The target is the sulfurtransferase complex subunit TusB from Simiduia.

Target sequence: MTTLHIVSKSLANADVQIALVTAQKKDAIVLIGDAVYALFDKSTIETKAKIFALSPDLNARGLDISTDTIQTIVELVDYAGFVKLTESHHPIVSWY

Starting antibody Fv, numbered sequentially along each chain: VH: QVQLQESGPGLVKPSETLSLTCTVSGYSITIRFDWNWIRQPFGKGLEWMGYIDDDGDTNFNPSLKNRVTISRDTSKNQFSLKLSSVTAADTAVYYCARDQSGQGLDYWGQGTTVTVSS VL: DIQMTQSPSSLSASVGDRVTITCRASQDVDDFLNWYQQKPGKAPKLLIYYASMLKSGVPSRFSGSGSGTDYTFTISSLQPEDIATYFCQQSWDDVYTFGGGTKLEIK

Modelled complex:
Amino acid sequence: MTTLHIVSKSLANADVQIALVTAQKKDAIVLIGDAVYALFDKSTIETKAKIFALSPDLNARGLDISTDTIQTIVELVDYAGFVKLTESHHPIVSWY
Amino acid sequence: QVQLQESGPGLVKPSETLSLTCTVSGYSITIRFDWNWIRQPFGKGLEWMGYIDDDGDTNFNPSLKNRVTISRDTSKNQFSLKLSSVTAADTAVYYCARDQSGQGLDYWGQGTTVTVSS
Amino acid sequence: DIQMTQSPSSLSASVGDRVTITCRASQDVDDFLNWYQQKPGKAPKLLIYYASMLKSGVPSRFSGSGSGTDYTFTISSLQPEDIATYFCQQSWDDVYTFGGGTKLEIK
Repeated sequence: MTTLHIVSKSLANADVQIALVTAQKKDAIVLIGDAVYALFDKSTIETKAKIFALSPDLNARGLDISTDTIQTIVELVDYAGFVKLTESHHPIVSWY
Repeated sequence: QVQLQESGPGLVKPSETLSLTCTVSGYSITIRFDWNWIRQPFGKGLEWMGYIDDDGDTNFNPSLKNRVTISRDTSKNQFSLKLSSVTAADTAVYYCARDQSGQGLDYWGQGTTVTVSS
Repeated sequence: DIQMTQSPSSLSASVGDRVTITCRASQDVDDFLNWYQQKPGKAPKLLIYYASMLKSGVPSRFSGSGSGTDYTFTISSLQPEDIATYFCQQSWDDVYTFGGGTKLEIK
């Protein structure tokens, strides 16, 4: 199984940045909570891992990326998709 | 928007080298992702040929390894396929495609047909 | 390299039917198993990645399941626009391999 990194705090945080740069190609990063704001500051997103963002958390913040080029590097997931990520990846590491 | 587009000759003579280029727009090939070549003979299945990653490292299908080269030109945001010593069996539609480390080929070119004709 | 055995090779079904396509890998692929739809004259389109993750914008009637060596792709209620060839693909090892494809037709 590959690692799922759940990120809920700012990507500007040094520990989160270390997680992003050390993640391996087959790992996954899922942005939840306030971490979804990183989609509007793409300079903080540098990783080899696949990047997901929880669409309910975007919606709760009134954020819409449907016309943004960030969609070419980030996959949106709903709650069902988030659950599937947690089931298909091990270990799970949270950056709270 | 990220777009991939194949280009190159549609006709290649047997024993020569097939050469194709994929031009990527809307994203730099040096930032992330694996940049792949896939081919499909008419009416048949898909065959992965190899990739070049964002660091410039390559990986090839062993069944083609001695004949395949994948390279890139970062100044033009292009990556290229060379397949040496072609035969009629190499006649196919050739696609370039982007992949996130095996988590799916999510952007594809439209494909280009190459015919090897004696 | 990892051999992918996809079945059936062709399938005819009626609109509204549940359609099931299977892939068996020659070894464990740790859920690195993707499903593609290809319509005539077009490039393949990714539908399902990582065995069961639905690609954004793909209708929910498509689903994937399975683990280890045995994977299943399902269309819960077949629609006329689902006429296509479907491929599985493993991406666990360094050499990606595709299943032989399933040509889906509407009766």

Every structure and binding outcome here is a computer prediction, not a measurement.

VL Y49L/S56P leaves the binder neither more nor less potent in predicted binding. VL Tyr49 lies against target Phe52 and Glu75, whereas leucine only grazes target Lys50. Proline at VL 56 also gives up a backbone hydrogen bond to target Glu75. New contacts elsewhere may make up the difference, including VL Tyr50 taking over the packing against target Phe52. The starting design remains the incumbent, the one on which the next mutant is built.

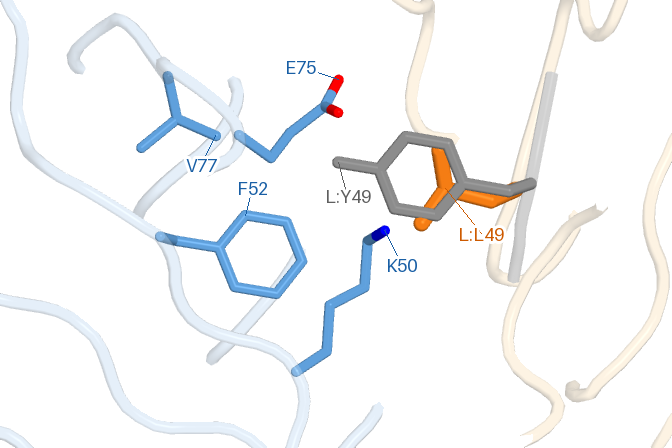
VL Y49L, with the old side chain in gray, the new one in orange, and target Lys50, Phe52, Glu75 and Val77 in blue. These views use one predicted model apiece and draw its polar contacts as dashes; a bond that most other predictions lack is treated as absent in the text.

With VH D54W plus VL S52D, the modelled hold on the target is about as firm as the incumbent's. Tryptophan trades the salt bridge between VH Asp54 and target Lys48 for glancing contact with target Glu46 and Thr47, and VH Asp55 loses its bridge to the same lysine. VL 52 keeps its backbone hydrogen bond to target Lys84. Fresh packing by VH Gln1 and Ile31 may offset the lost charge pairs. Neither change is kept.

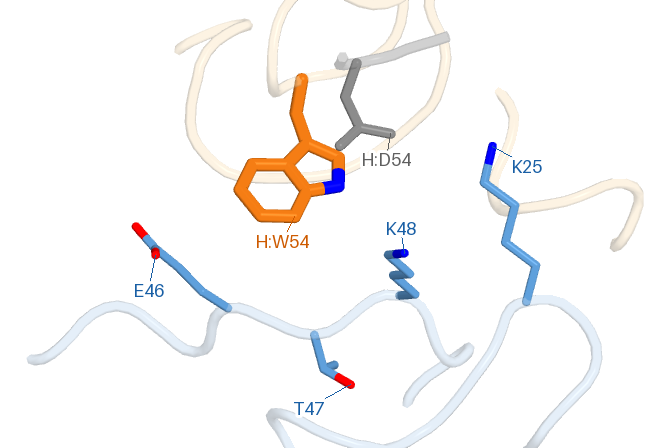
VH D54W beside target Lys25, Glu46, Thr47 and Lys48.

Given VH G104H plus VL F32W, the mutant is expected to surpass the incumbent in binding. VH Gly104, in CDR-H3, has no lasting contact with the target, while histidine reaches target Lys50 and hydrogen bonds to it. In CDR-L1, tryptophan covers target Thr2 and Lys26 as phenylalanine does, but offers a broader ring to the lysine's aliphatic stem. VH Ser101 also gains a backbone-to-backbone hydrogen bond with target Lys26. Either change could be responsible, and both carry forward.

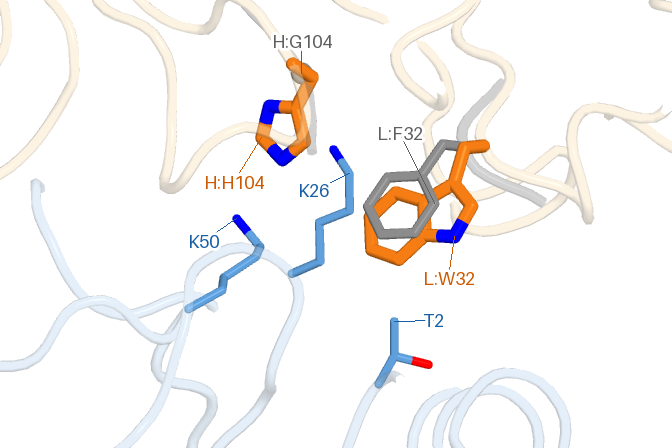
VL F32W and VH G104H with target Thr2, Lys26 and Lys50.

Swap in VH D53Y plus VL W32S and you get a weaker predicted binder. Tyrosine rests against target Lys25, which VH Asp53 only skims, but serine is too short to replace the tryptophan's contacts with target Thr2 and Lys26. The backbone bond from VH Ser101 to target Lys26 disappears too, as does the salt bridge from VH Asp55 to target Lys48. Uncovering target Lys26 is a plausible cause, though the tyrosine may share the blame. The incumbent stays.

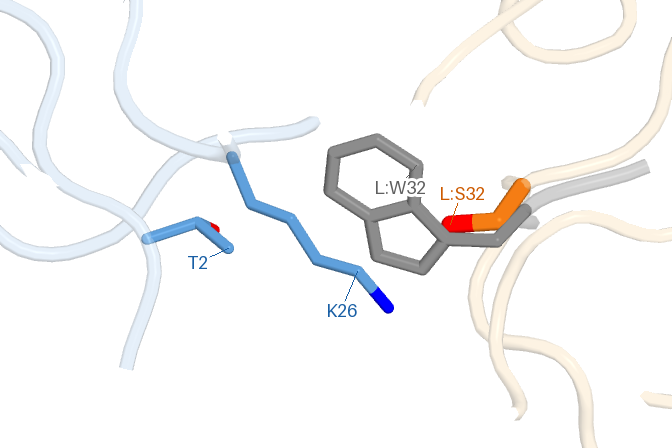
VL W32S next to target Thr2 and Lys26.

VH S101G plus VL W92D is predicted to be an improvement. Glycine keeps the backbone-to-backbone bond with target Lys26, while shedding the serine's hydrogen bond to the target Lys48 backbone and its packing against target Lys50. VL Trp92 only brushes target Lys26, whereas Asp92 hydrogen bonds to it through its own backbone. Glycine may let CDR-H3 sit more comfortably, and an acid should suit this lysine-rich patch, but the two effects can't be separated. Both changes join the incumbent.

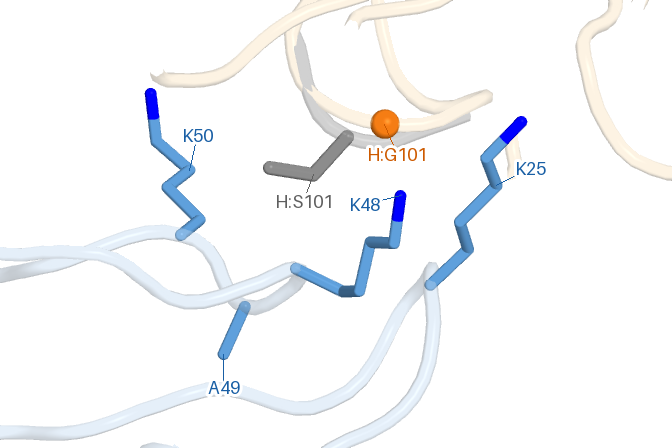
VH S101G with target Lys25, Lys48, Ala49 and Lys50.

For VL D30G/S52D versus the incumbent, the computed verdict is roughly equivalent. Glycine removes only a marginal contact between VL Asp30 and target Met1. VL 52 goes from a light touch on target Lys84 to a backbone hydrogen bond, but the new carboxylate forms no salt bridge. S52D has now appeared in two ties, which suggests that simply putting an acid near a lysine isn't enough. The changes are dropped.

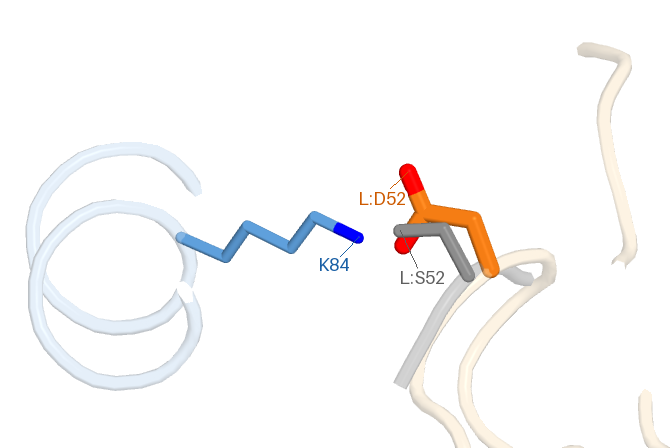
VL S52D beside target Lys84.

VH R32P/G102A leaves predicted binding potency about where it was. VH Arg32 hydrogen bonds to the target backbone at Thr47, Ala49 and Ile73 and leans on target Ile51. Proline replaces all that with packing against target Thr47 and Lys48. Alanine at VH 102 meets target Lys25, where glycine has only slight contact with target Lys26, and VH Gln100 gains a hydrogen bond to target Lys50. The arginine's network seems replaceable, at least in this combination, but the incumbent is unchanged.

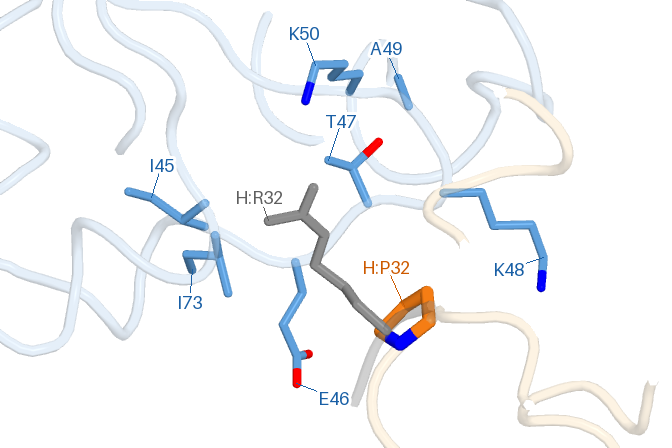
VH R32P with the target stretch from Ile45 to Lys50 and target Ile73.

Judged against the incumbent, VH D53E plus VL W32Y has a looser modelled grip. The longer glutamate makes a salt bridge with target Lys25, which aspartate hardly reaches, and tyrosine still sits against target Lys26. However, VH Asp55 loses its bridge to target Lys48, and VH Gln103 comes off target Lys50. Those losses or the smaller ring may outweigh the new salt bridge. Neither change is carried forward.

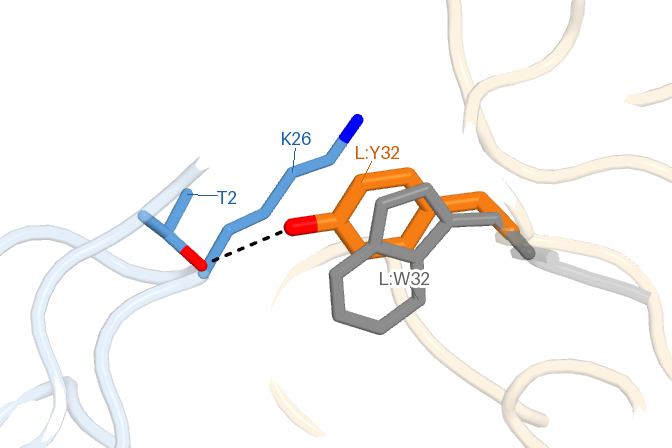
VL W32Y with target Thr2 and Lys26.

With VH R32Q/G102E, the mutant is expected to fall short of the incumbent. Glutamine preserves the hydrogen bonds to the target backbone at Thr47 and Ala49, but not Ile73. Glutamate makes far more contact than glycine, with a backbone bond to target Lys25, packing against target Lys50 and Phe52, and a hydrogen bond to target His89. Meanwhile VH Gln103 loses its packing with target Lys50. The contacts alone don't explain the drop, though burying a carboxylate or losing glycine's flexibility could be costly. The incumbent holds.

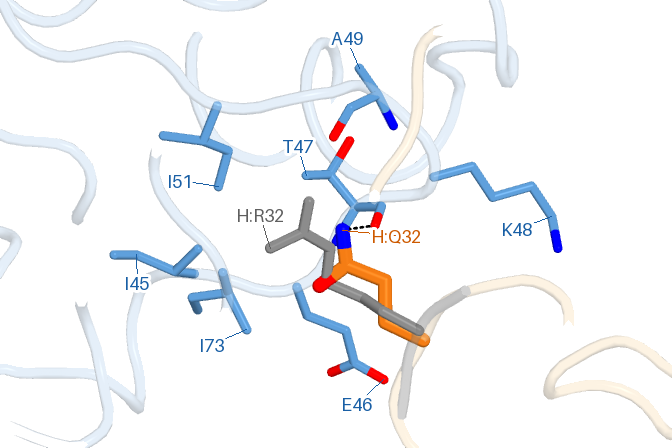
VH R32Q among target Ile45 to Ala49, Ile51 and Ile73.

Put in VH N59V plus VL W32Y and the binder ends up weaker in the prediction. Neither asparagine nor valine at VH 59 has a settled contact with the target. Tyrosine again takes the tryptophan's place against target Lys26, and VL Ser91 loses its backbone hydrogen bond to that lysine. A second loss involving W32Y points toward a preference for the larger ring, although an indirect effect of the valine is possible. Both changes are discarded.

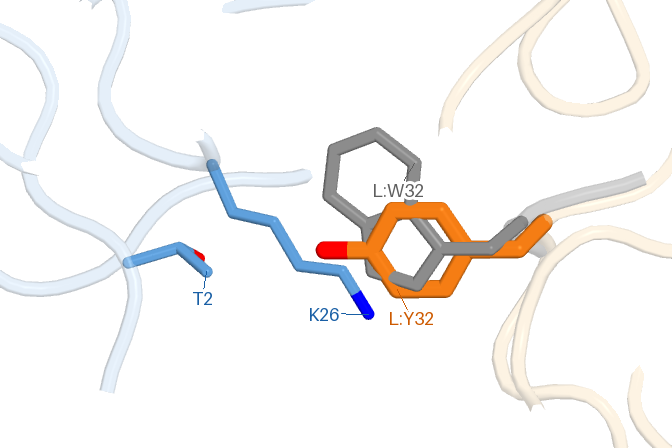
Target Thr2 and Lys26 around VL W32Y.

VH D53M plus VL Y49N is a predicted setback. Asparagine hydrogen bonds to target Glu75 but gives up the tyrosine's packing across target Lys50, Phe52 and Glu75. Methionine makes only faint contact with target Lys48, and both VH Asp54 and Asp55 lose their salt bridges to it. Since leucine at VL 49 is tolerated in an earlier mutant, losing the ring may not be the whole story, and disturbing the acidic CDR-H2 cluster could matter as well. The incumbent stands.

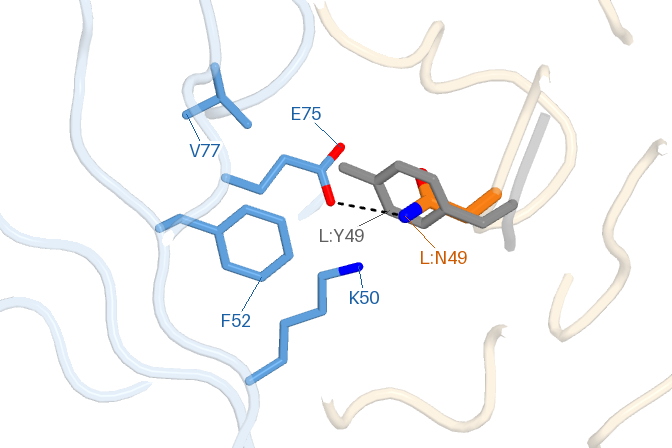
VL Y49N facing target Lys50, Phe52, Glu75 and Val77.

Set against the incumbent, VH Q103T plus VL D31Y computes as worse. VH Gln103 spans target Lys26 and Lys50, while threonine keeps only the Lys26 contact. VL Tyr49 also slips off target Lys50, although VH His104 gains packing there. At VL 31, tyrosine merely exchanges a passing contact with target Lys84 for one with target Glu87. Poorer coverage of target Lys50 is one possible reading, and the pair is not kept.

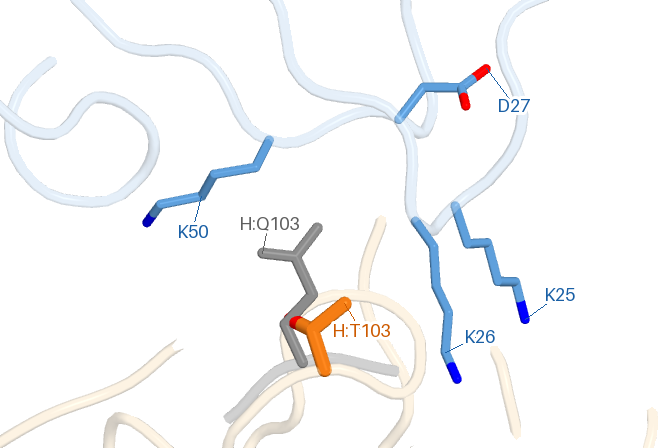
VH Q103T with target Lys25, Lys26, Asp27 and Lys50.

VH G102D plus VL D93Y renders the binder less potent in modelled binding. Aspartate at VH 102 settles against target Lys50 while VH Gln103 loses that contact, echoing the glutamate mutant. VH Arg32 and VL Tyr50 also lose hydrogen bonds to the target backbone at Ala49 and Ser88, respectively. Tyrosine at VL 93 stays on the fringe of target Lys26, as aspartate does, but removes a negative charge near it. Either loop crowding or that lost charge could hurt, and the incumbent remains.

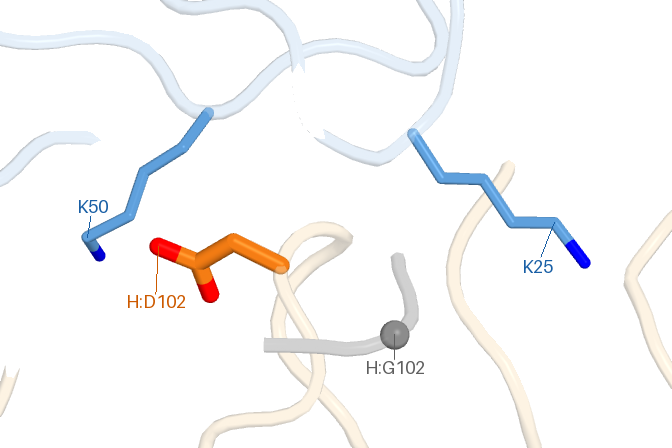
VH G102D with target Lys25 and Lys50, the old binder superimposed on the new pose.

With VH G101A plus VL W32Y, the predicted hold is looser than the incumbent's. Alanine gains packing against target Lys25 but loses glycine's backbone-to-backbone bond with target Lys26, while tyrosine keeps the ring contact with target Lys26. W32Y has now lost alongside three different partners, making it the common suspect, though it is never tested alone. That leaves the alanine's own cost uncertain. Neither change is retained.

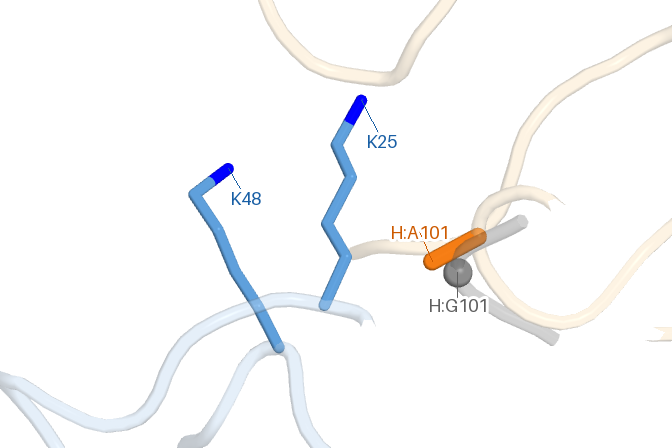
VH G101A near target Lys25 and Lys48.

Given VH Q100D/Q103V, the mutant is expected to outdo the incumbent by a wide margin. VH Gln100 scarcely engages target Lys50, whereas aspartate both packs against it and forms a salt bridge. Valine at VH 103 lets go of target Lys26 but stays against target Lys50. This looks like a good way to hold a lysine, with a carboxylate for its charged tip and a hydrophobic group for its stem. VH Asp53 also gains a salt bridge to target Lys48, and VH Arg32 adds packing with target Ile45 and Glu46, although some hydrogen bonds are lost. Neither change can take sole credit, and both enter the incumbent.

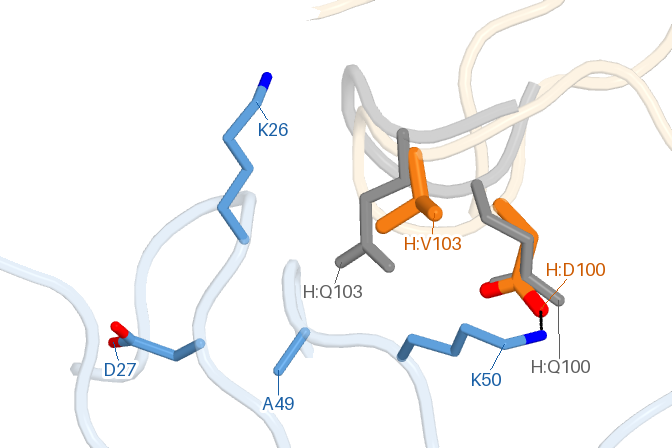
VH Q100D/Q103V with target Lys26, Asp27, Ala49 and Lys50.

Swap in VH G102S plus VL Y49W and the result is a much weaker predicted binder. In this incumbent, VH Gly102 makes a backbone hydrogen bond to target Lys26, which serine exchanges for contact with target Lys50. Tryptophan keeps the tyrosine's packing with target Lys50 and Phe52 but not Glu75, and VL Met53 comes away from target Gly81. Both changes add bulk around an already well-enclosed lysine, so crowding may explain a drop larger than the lost contacts would suggest. Both are rejected.

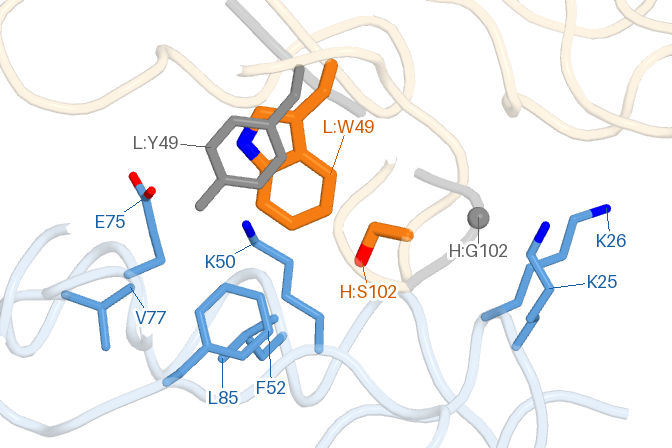
VL Y49W and VH G102S with target residues including Lys26, Lys50, Phe52 and Glu75.

The best design overall carries VH Q100D/S101G/Q103V/G104H and VL F32W/W92D. It is predicted to bind far better than the starting Fv, and its interface is modelled with confidence.

Final sequence: VH: QVQLQESGPGLVKPSETLSLTCTVSGYSITIRFDWNWIRQPFGKGLEWMGYIDDDGDTNFNPSLKNRVTISRDTSKNQFSLKLSSVTAADTAVYYCARDDGGVHLDYWGQGTTVTVSS VL: DIQMTQSPSSLSASVGDRVTITCRASQDVDDWLNWYQQKPGKAPKLLIYYASMLKSGVPSRFSGSGSGTDYTFTISSLQPEDIATYFCQQSDDDVYTFGGGTKLEIK

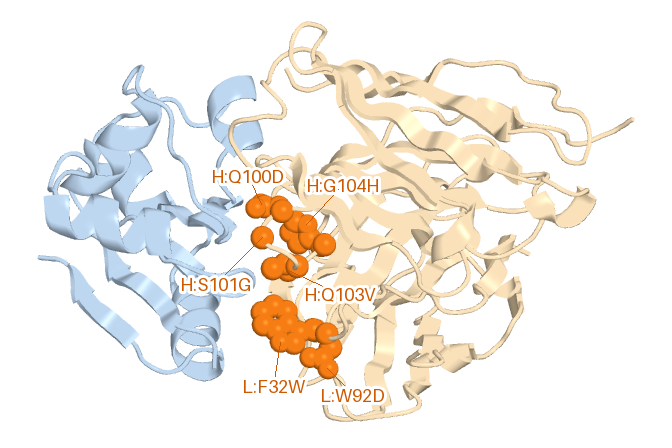
The whole final complex, with the target in pale blue, the binder in pale orange and the side chains that differ from the start as orange spheres.

What the predictions favor against TusB is a binder fitted around the target's lysines. Target Lys50 is best served by a short acid at VH 100, a compact hydrophobic residue at VH 103 and a hydrogen-bonding histidine at VH 104, with VL Tyr49 alongside. Target Lys26 favors a broad tryptophan ring at VL 32 and backbone hydrogen bonds from glycines at VH 101 and 102, with aspartate nearby at VL 92. Target Lys48 pairs with VH Asp53, Asp54 and Asp55, of which Asp54 appears replaceable, while target Lys25 pairs with VH Asp34. VH Arg32 and CDR-L2 extend the contact surface.

The predictions argue against smaller side chains at VL 32, replacing VH Asp53, and polar or acidic residues at VH 102, where alanine is the only substitute tried that appears in a tie. Asparagine and tryptophan at VL 49 also appear only in losing mutants. Because every change comes paired with another, these preferences are inferences, but together they favor matched charge and a close fit around the lysines over simply adding bulk or contacts.